Researcher: An exposed leucine among acidic helix residues marks this site on nitrogen regulatory protein P-II from Chloroflexota.

The target sequence is: MKLIIAIVKDEDNDAVSTGLTELGFRVTFIASTGGFLRSGRSTLLIGVEDDQVETALLVIRENCIKAPQEKEKRATIFVLKVDQFTQL

The starting nanobody is: EVQLVESGGGVVQPGGSLRLSCAASGFTSGIGIPYWYRQAAGIERELIASISRGGNTRYVDSVKGRFTISRDNSENTMYLQMNSLRAEDTGLYYCATLVGRGRNFALVWGQGTLVTVSS

Structure prediction before any mutation:
């Protein structure tokens, strides 16, 4: 099992989240760092099985729009191995 | 199995228009999240337009206001209306969709249709 942490632009959040949930992925949104002006970034947590990591990453990439003249990264993505997972 | 076939490419003058079509066949479900990509010579294939299941559209800035993506759900067909074409729009245009099989999803690509914009 893997945990994907995707840090995307706030403007891409709805497209990325919708693209993932339409394919059956569970997506948890964490509050944006942009706050008041909505110019910041949104953090999404996606718990995925090992054989679905590439599909989830594909959906994230395809729903992050390339900015014009953009030198900045469209998204920052971490894929973490989950050693233990518990729900109470 | 899902197959995508693009059509409508050709040679046009700057300022001209083309309408691309993407027909889907050979499957039990419709197109998931329809995408249009463009590949110019020497450049990676890039997403230029998308439309969600709910009908929300997104475009890269270089085509906003000139290109319109649409979908006919009853015919499993997706369209790209391209207006005010420019020389930099020259390239291969591909449609793509995500197709699910059990736990896996993959992009299915068409063969591409060539658009050449030259005077």
């Amino acid at each position: 099992m893997k945990l994907i942490i995707a840090i995307v632009k706030d403007e891409d959040n709805d497209a990325v989240s919708t693209g993932l949930t339409e394919l059956g992925f569970r997506v948890t949104f964490i509050a944006s760092t942009g706050g008041f002006l909505r110019s910041g970034r949104s953090t999404l947590l996606i718990g995925v099985e090992d054989d679905q990591v590439e599909t989830a990453l594909l959906v994230i990439r395809e729903n992050c729009i390339k900015a014009p003249q953009e030198k900045e990264k469209r998204a920052t993505i971490f894929v973490l191995k989950v050693d233990q997972f518990t729900q109470l | 199995e899902v197959q995508l076939v693009e059509s409508g490419g050709g040679v046009v003058q700057p300022g001209g228009s083309l309408r691309l079509s993407c027909a889907a066949s050979g499957f039990t479900s419709g197109i998931g999240i329809p995408y249009w990509y463009r590949q110019a010579a020497g450049i990676e294939r890039e997403l230029i337009a998308s439309i969600s299941r709910g009908g929300n559209t997104r475009y890269v800035d270089s085509v906003k206001g000139r290109f319109t993506i649409s979908r006919d759900n009853s015919e499993n067909t997706m369209y790209l209306q391209m207006n005010s074409l420019r020389a930099e729009d020259t390239g291969l245009y591909y449609c793509a969709t995500l197709v699910g099989r059990g736990r896996n999803f993959a992009l299915v690509w068409g063969q591409g249709t060539l658009v050449t914009v030259s005077s």

Modeller: All structures and outcomes here come from computation, and none has been checked by experiment. Numbering runs sequentially along each chain, not by an antibody scheme. Each variant carries binder mutations and is compared with the baseline, the best design so far.

Researcher: CDR3's L107 rests against that leucine, target L58. What does L to V at position 107 do?

Modeller: Predicted binding is reduced, and the nanobody has no reliable placement. Valine's shorter, branched shape may fit poorly here.

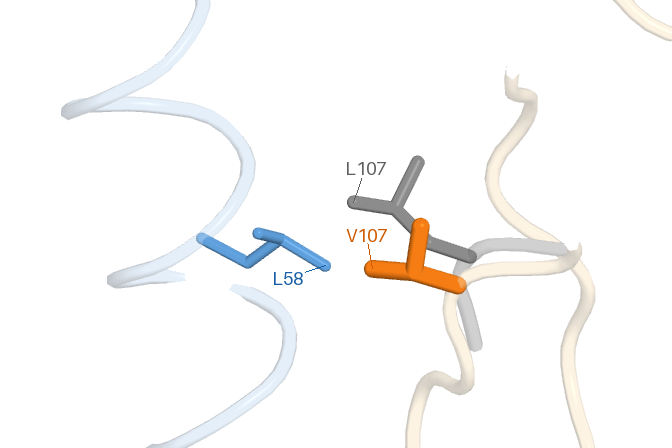
L to V at position 107 is overlaid on the baseline pose near target L58, with the old side chain gray, the new orange and target residues blue. Dashes in these pictures mark polar contacts in a single prediction; the description keeps to bonds found in a majority of the models.

Researcher: And I to F at position 33, where CDR1 meets target G19?

Modeller: Predicted binding is about unchanged. The ring covers target G19 and E22, while binder L107 leaves target L58, so gain and loss may cancel.

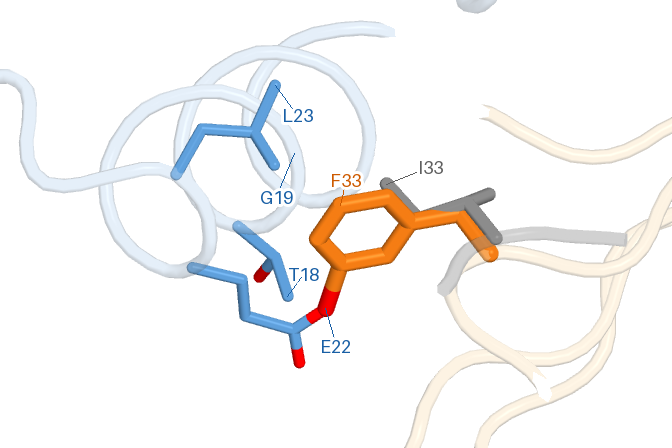
I to F at position 33 appears with target T18, G19, E22 and L23.

Researcher: Binder Y35 lies against target E62, and CDR2's R53 against target E22. What about Y to V at position 35 with R to Y at position 53?

Modeller: The modelled interaction gets weaker. The pose is uncertain, and either mutation could be responsible.

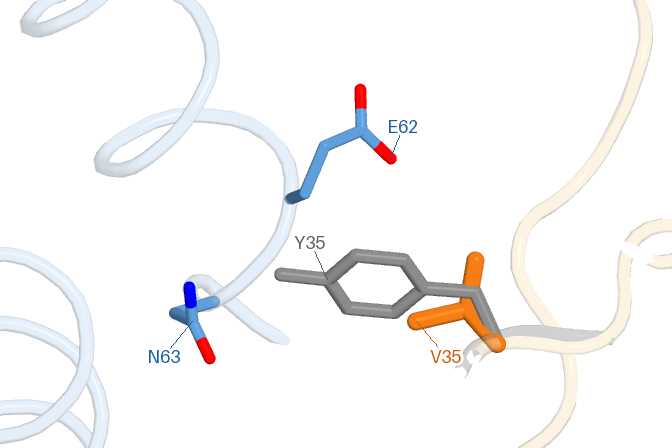
Y to V at position 35 is overlaid near target E62 and N63.

Researcher: CDR2's Y59 grazes target I65, and CDR3's L98 contacts target L58. How does Y to L at position 59 fare with L to I at position 98?

Modeller: The pair is computed to be roughly neutral. Binder L59 has no lasting contact, I98 shifts to target V59, and binder Y35 gains target N63.

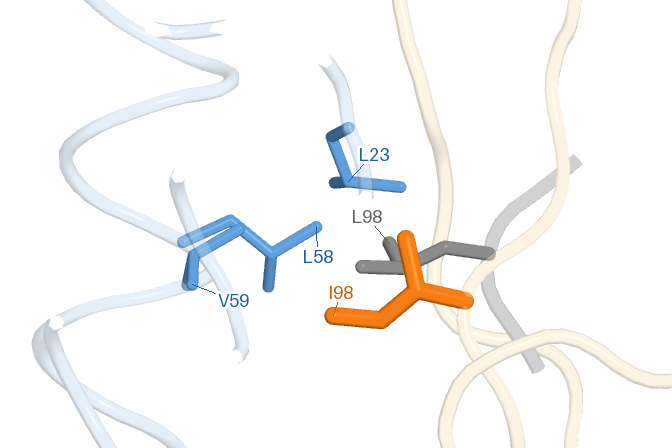
L to I at position 98 appears with target L23, L58 and V59.

Researcher: Back in CDR1, against target E62, what about Y to F at position 35?

Modeller: That is computed to be unfavorable, with no dependable pose. Only the hydroxyl is removed, suggesting a polar role that the starting contacts do not reveal.

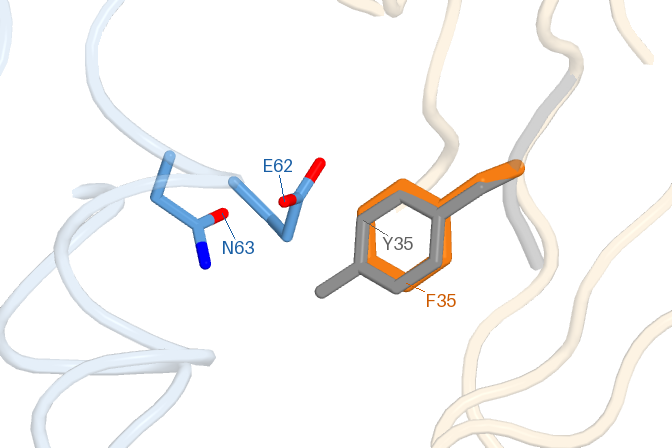
Y to F at position 35 is overlaid near target E62 and N63.

Researcher: And L to I at position 98 alone, beside target L58?

Modeller: Predicted binding is reduced, and the placement is doubtful. The contacts do not explain why this mutation is tolerated alongside binder L59.

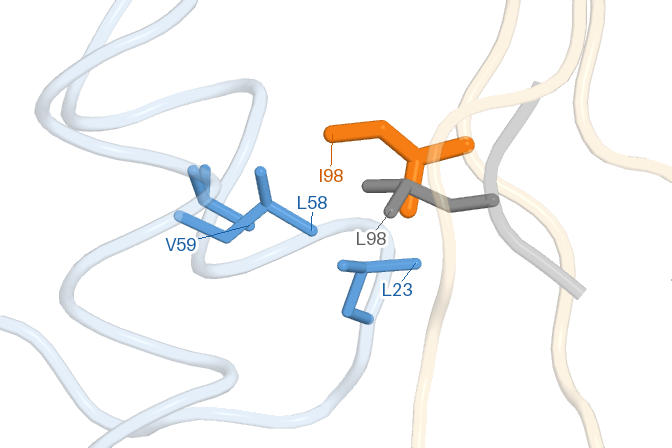
L to I at position 98 is shown by target L23, L58 and V59.

Researcher: CDR2's R58 forms a salt bridge with target D12, lies against A15 and I65, and hydrogen-bonds to N63's backbone. Suppose R to H at position 58 accompanies R to F at position 53, beside target E22?

Modeller: The modelled interaction weakens, leaving no clear arrangement. Removing two positive charges from an acidic neighborhood is a plausible cause.

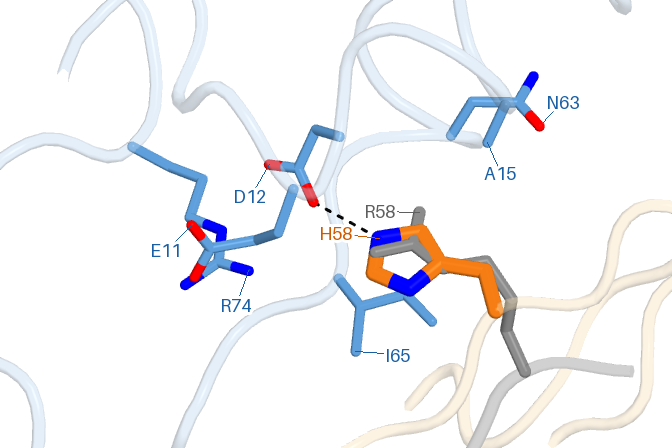
R to H at position 58 appears with target D12, A15, N63 and I65.

Researcher: CDR3's F105 contacts target L23 and T55, with a backbone hydrogen bond to T55. What of F to N at position 105 plus L to Y at position 107, by target L58?

Modeller: Together they are computed to be unfavorable. New contacts cannot be trusted, though asparagine probably offers less nonpolar packing than the ring.

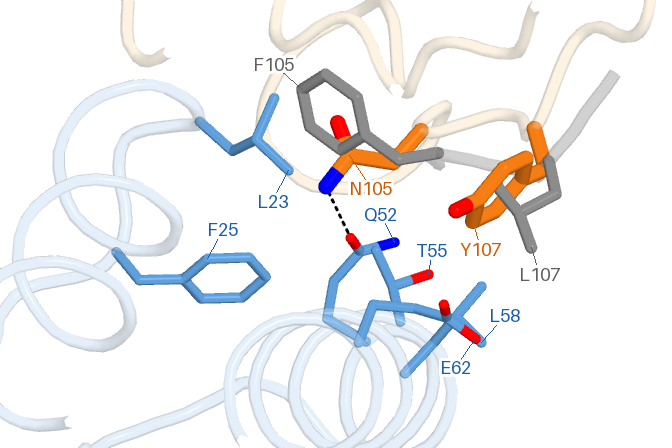
F to N at position 105 and L to Y at position 107 appear with target L23, T55 and L58.

Researcher: CDR3's R103 pairs with target D51, as binder R58 does with target D12. What follows R to Y at position 58 with R to N at position 103?

Modeller: Predicted binding is reduced, and no convincing pose emerges. Neither replacement can form a salt bridge, which may explain it.

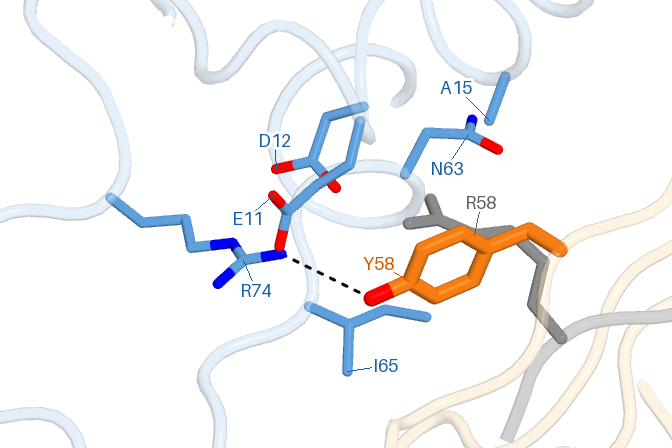
R to Y at position 58 appears with target D12, A15, N63 and I65.

Researcher: How about R to T at position 58 with L to Y at position 107, facing target D12 and L58 respectively?

Modeller: The modelled interaction gets weaker and its geometry is unresolved. Lost charge, added bulk at 107, or both could matter.

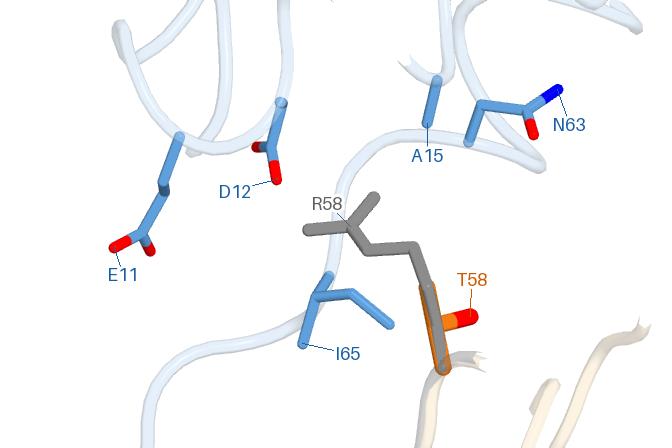
R to T at position 58 is overlaid near target D12, A15, N63 and I65.

Researcher: Binder L98 and L107 share target L58. What about L to Y at both positions 98 and 107?

Modeller: This is computed to be unfavorable, without a trustworthy placement. Two bulky, hydroxyl-bearing rings may suit this nonpolar patch poorly.

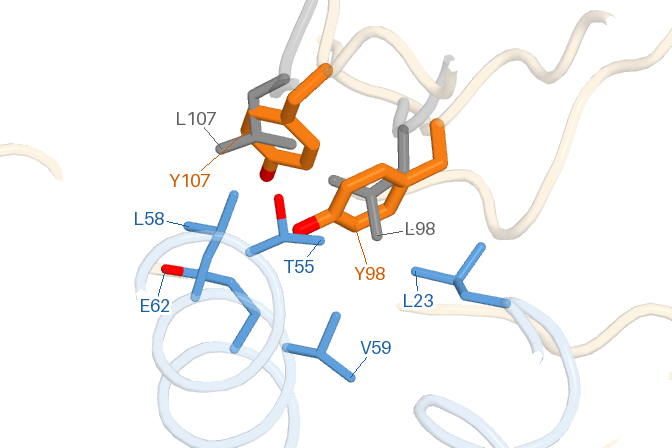
L to Y at positions 98 and 107 is overlaid near target L23, L58, V59 and E62.

Researcher: And R to V at position 58 alone, replacing the partner of target D12?

Modeller: Predicted binding is reduced. Although the pose is unclear, this isolates the arginine, whose reach, charge and hydrogen bonding valine presumably cannot replace.

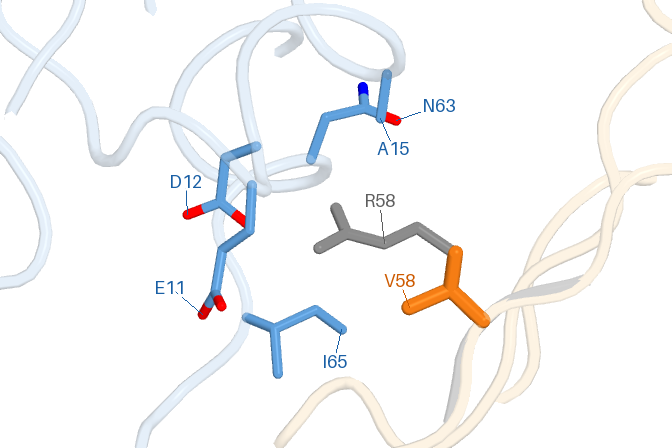
R to V at position 58 is overlaid near target D12, A15, N63 and I65.

Researcher: CDR1's S29 and CDR2's G54 make no consistent contact. What do S to I at position 29 and G to R at position 54 do?

Modeller: They leave predicted binding essentially unchanged. Binder I29 stays unengaged and R54 only brushes target E22, probably too lightly to matter.

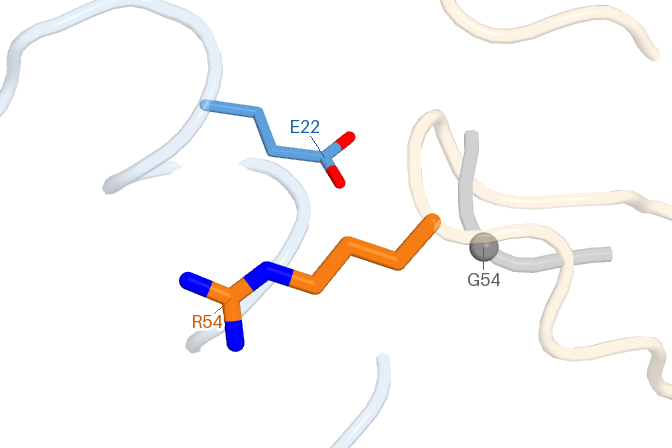
G to R at position 54 appears with target E22.

Researcher: What about I to M at position 33, against target G19, with L to F at position 98, against target L58?

Modeller: The modelled interaction gets stronger, making this the baseline. Binder F98 spans target L23, L58 and V59, while binder M33 skims target A15, T18, G19 and N63. Binder Y35 and N104 also gain target N63 and Q52, respectively. Fuller nonpolar packing may help, but neither mutation is isolated.

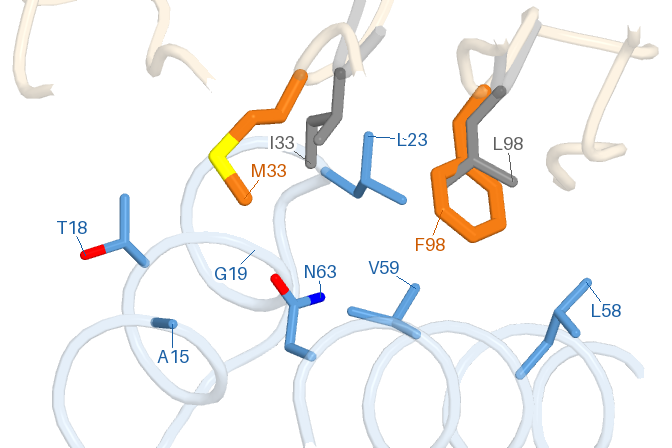
L to F at position 98 and I to M at position 33 appear with target G19, L23, L58 and V59.

Researcher: CDR3's G100 has no regular target partner. How does G to R at position 100 fare?

Modeller: Predicted binding is improved, and the mutation is kept. The arginine merely grazes target L23, which explains little, though attraction to the acidic surface might contribute.

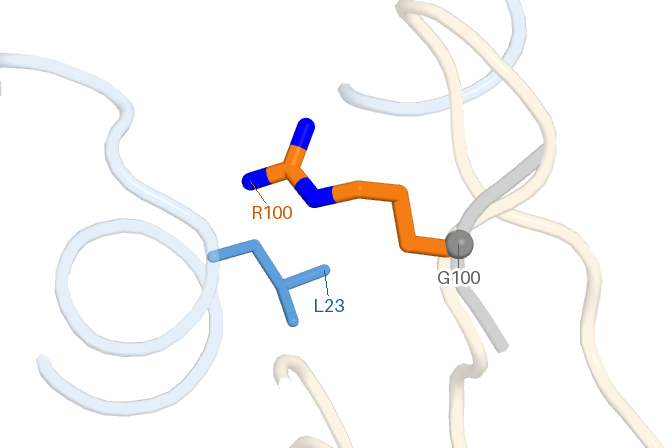
G to R at position 100 appears with target L23.

Researcher: Binder M33 now contacts target A15 and bonds through its backbone to E22, while binder R58 still pairs with target D12. What about M to E at position 33 with R to F at position 58?

Modeller: Predicted binding is greatly reduced, with no credible pose. Losing the salt bridge while adding negative charge near target E22 may be doubly costly.

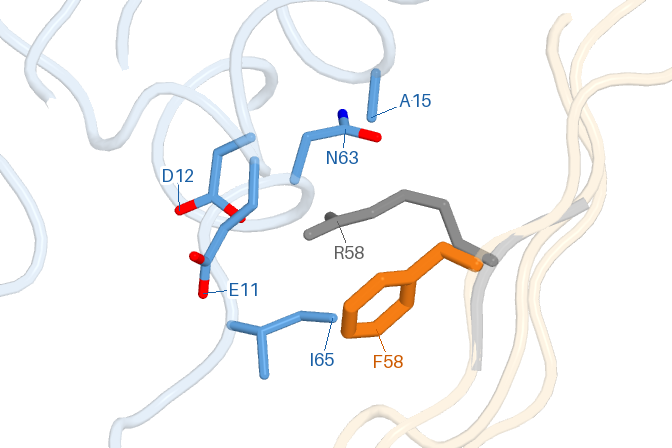
R to F at position 58 is overlaid near target D12, A15, N63 and I65.

Researcher: CDR1's P34 lacks steady contact, and binder Y59 brushes target I65. What happens with P to V at position 34 and Y to Q at position 59?

Modeller: The pair is computed to be favorable and joins the baseline. Neither new residue engages the target consistently, but binder M33 now rests on target T18, so the loops may adjust indirectly.

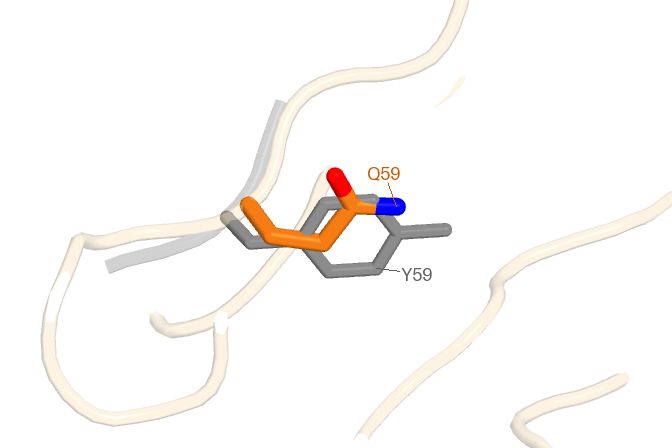
Y to Q at position 59 is shown, with no target residue close enough to draw.

Researcher: Binder M33 covers target T18 and G19, and binder F105 covers target L23 and T55. What about M to T at position 33 with F to Y at position 105?

Modeller: The modelled interaction stays about level, so the baseline stands. Binder T33 keeps the backbone bond to target E22 and adds a side-chain one, perhaps offsetting lost packing. Binder Y105 retains the ring's contacts and bonds through its backbone to target T55.

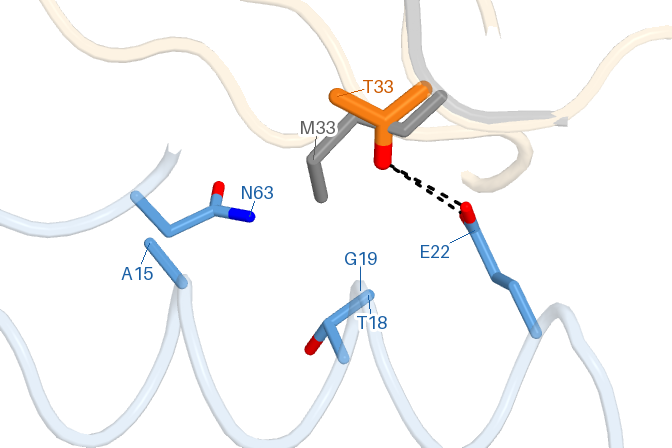
M to T at position 33 appears with target T18, G19 and E22.

Researcher: Which design is best overall?

Modeller: It carries I to M at position 33, P to V at position 34, Y to Q at position 59, L to F at position 98 and G to R at position 100. Predicted binding is greatly improved over the start, with a confidently modelled interface.

Its sequence is: EVQLVESGGGVVQPGGSLRLSCAASGFTSGIGMVYWYRQAAGIERELIASISRGGNTRQVDSVKGRFTISRDNSENTMYLQMNSLRAEDTGLYYCATFVRRGRNFALVWGQGTLVTVSS

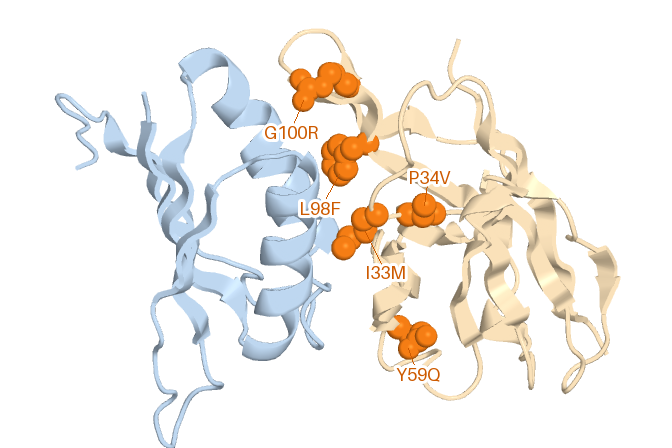
The whole complex shows the target in pale blue and the binder in pale orange, with side chains that differ from the start as orange spheres.

Researcher: What does this target want from a binder?

Modeller: The predictions favor nonpolar packing flanked by positive charge. Binder F98 covers target L23, L58 and V59, and a ring at binder position 105 covers target L23 and T55. Binder R58 and R103 pair with target D12 and D51, with the clearest evidence for R58. Binder Y35 and Y37 hydrogen-bond to target N63 and E62. Arginine is favored at binder position 100, as is the V34 and Q59 pair, while position 33 accepts several uncharged side chains.

In the binder, the predictions argue against replacing R58, removing the Y35 hydroxyl or shortening L107 to valine. Glutamate at 33 and tyrosine at 107 also look risky, though both appear only alongside other mutations.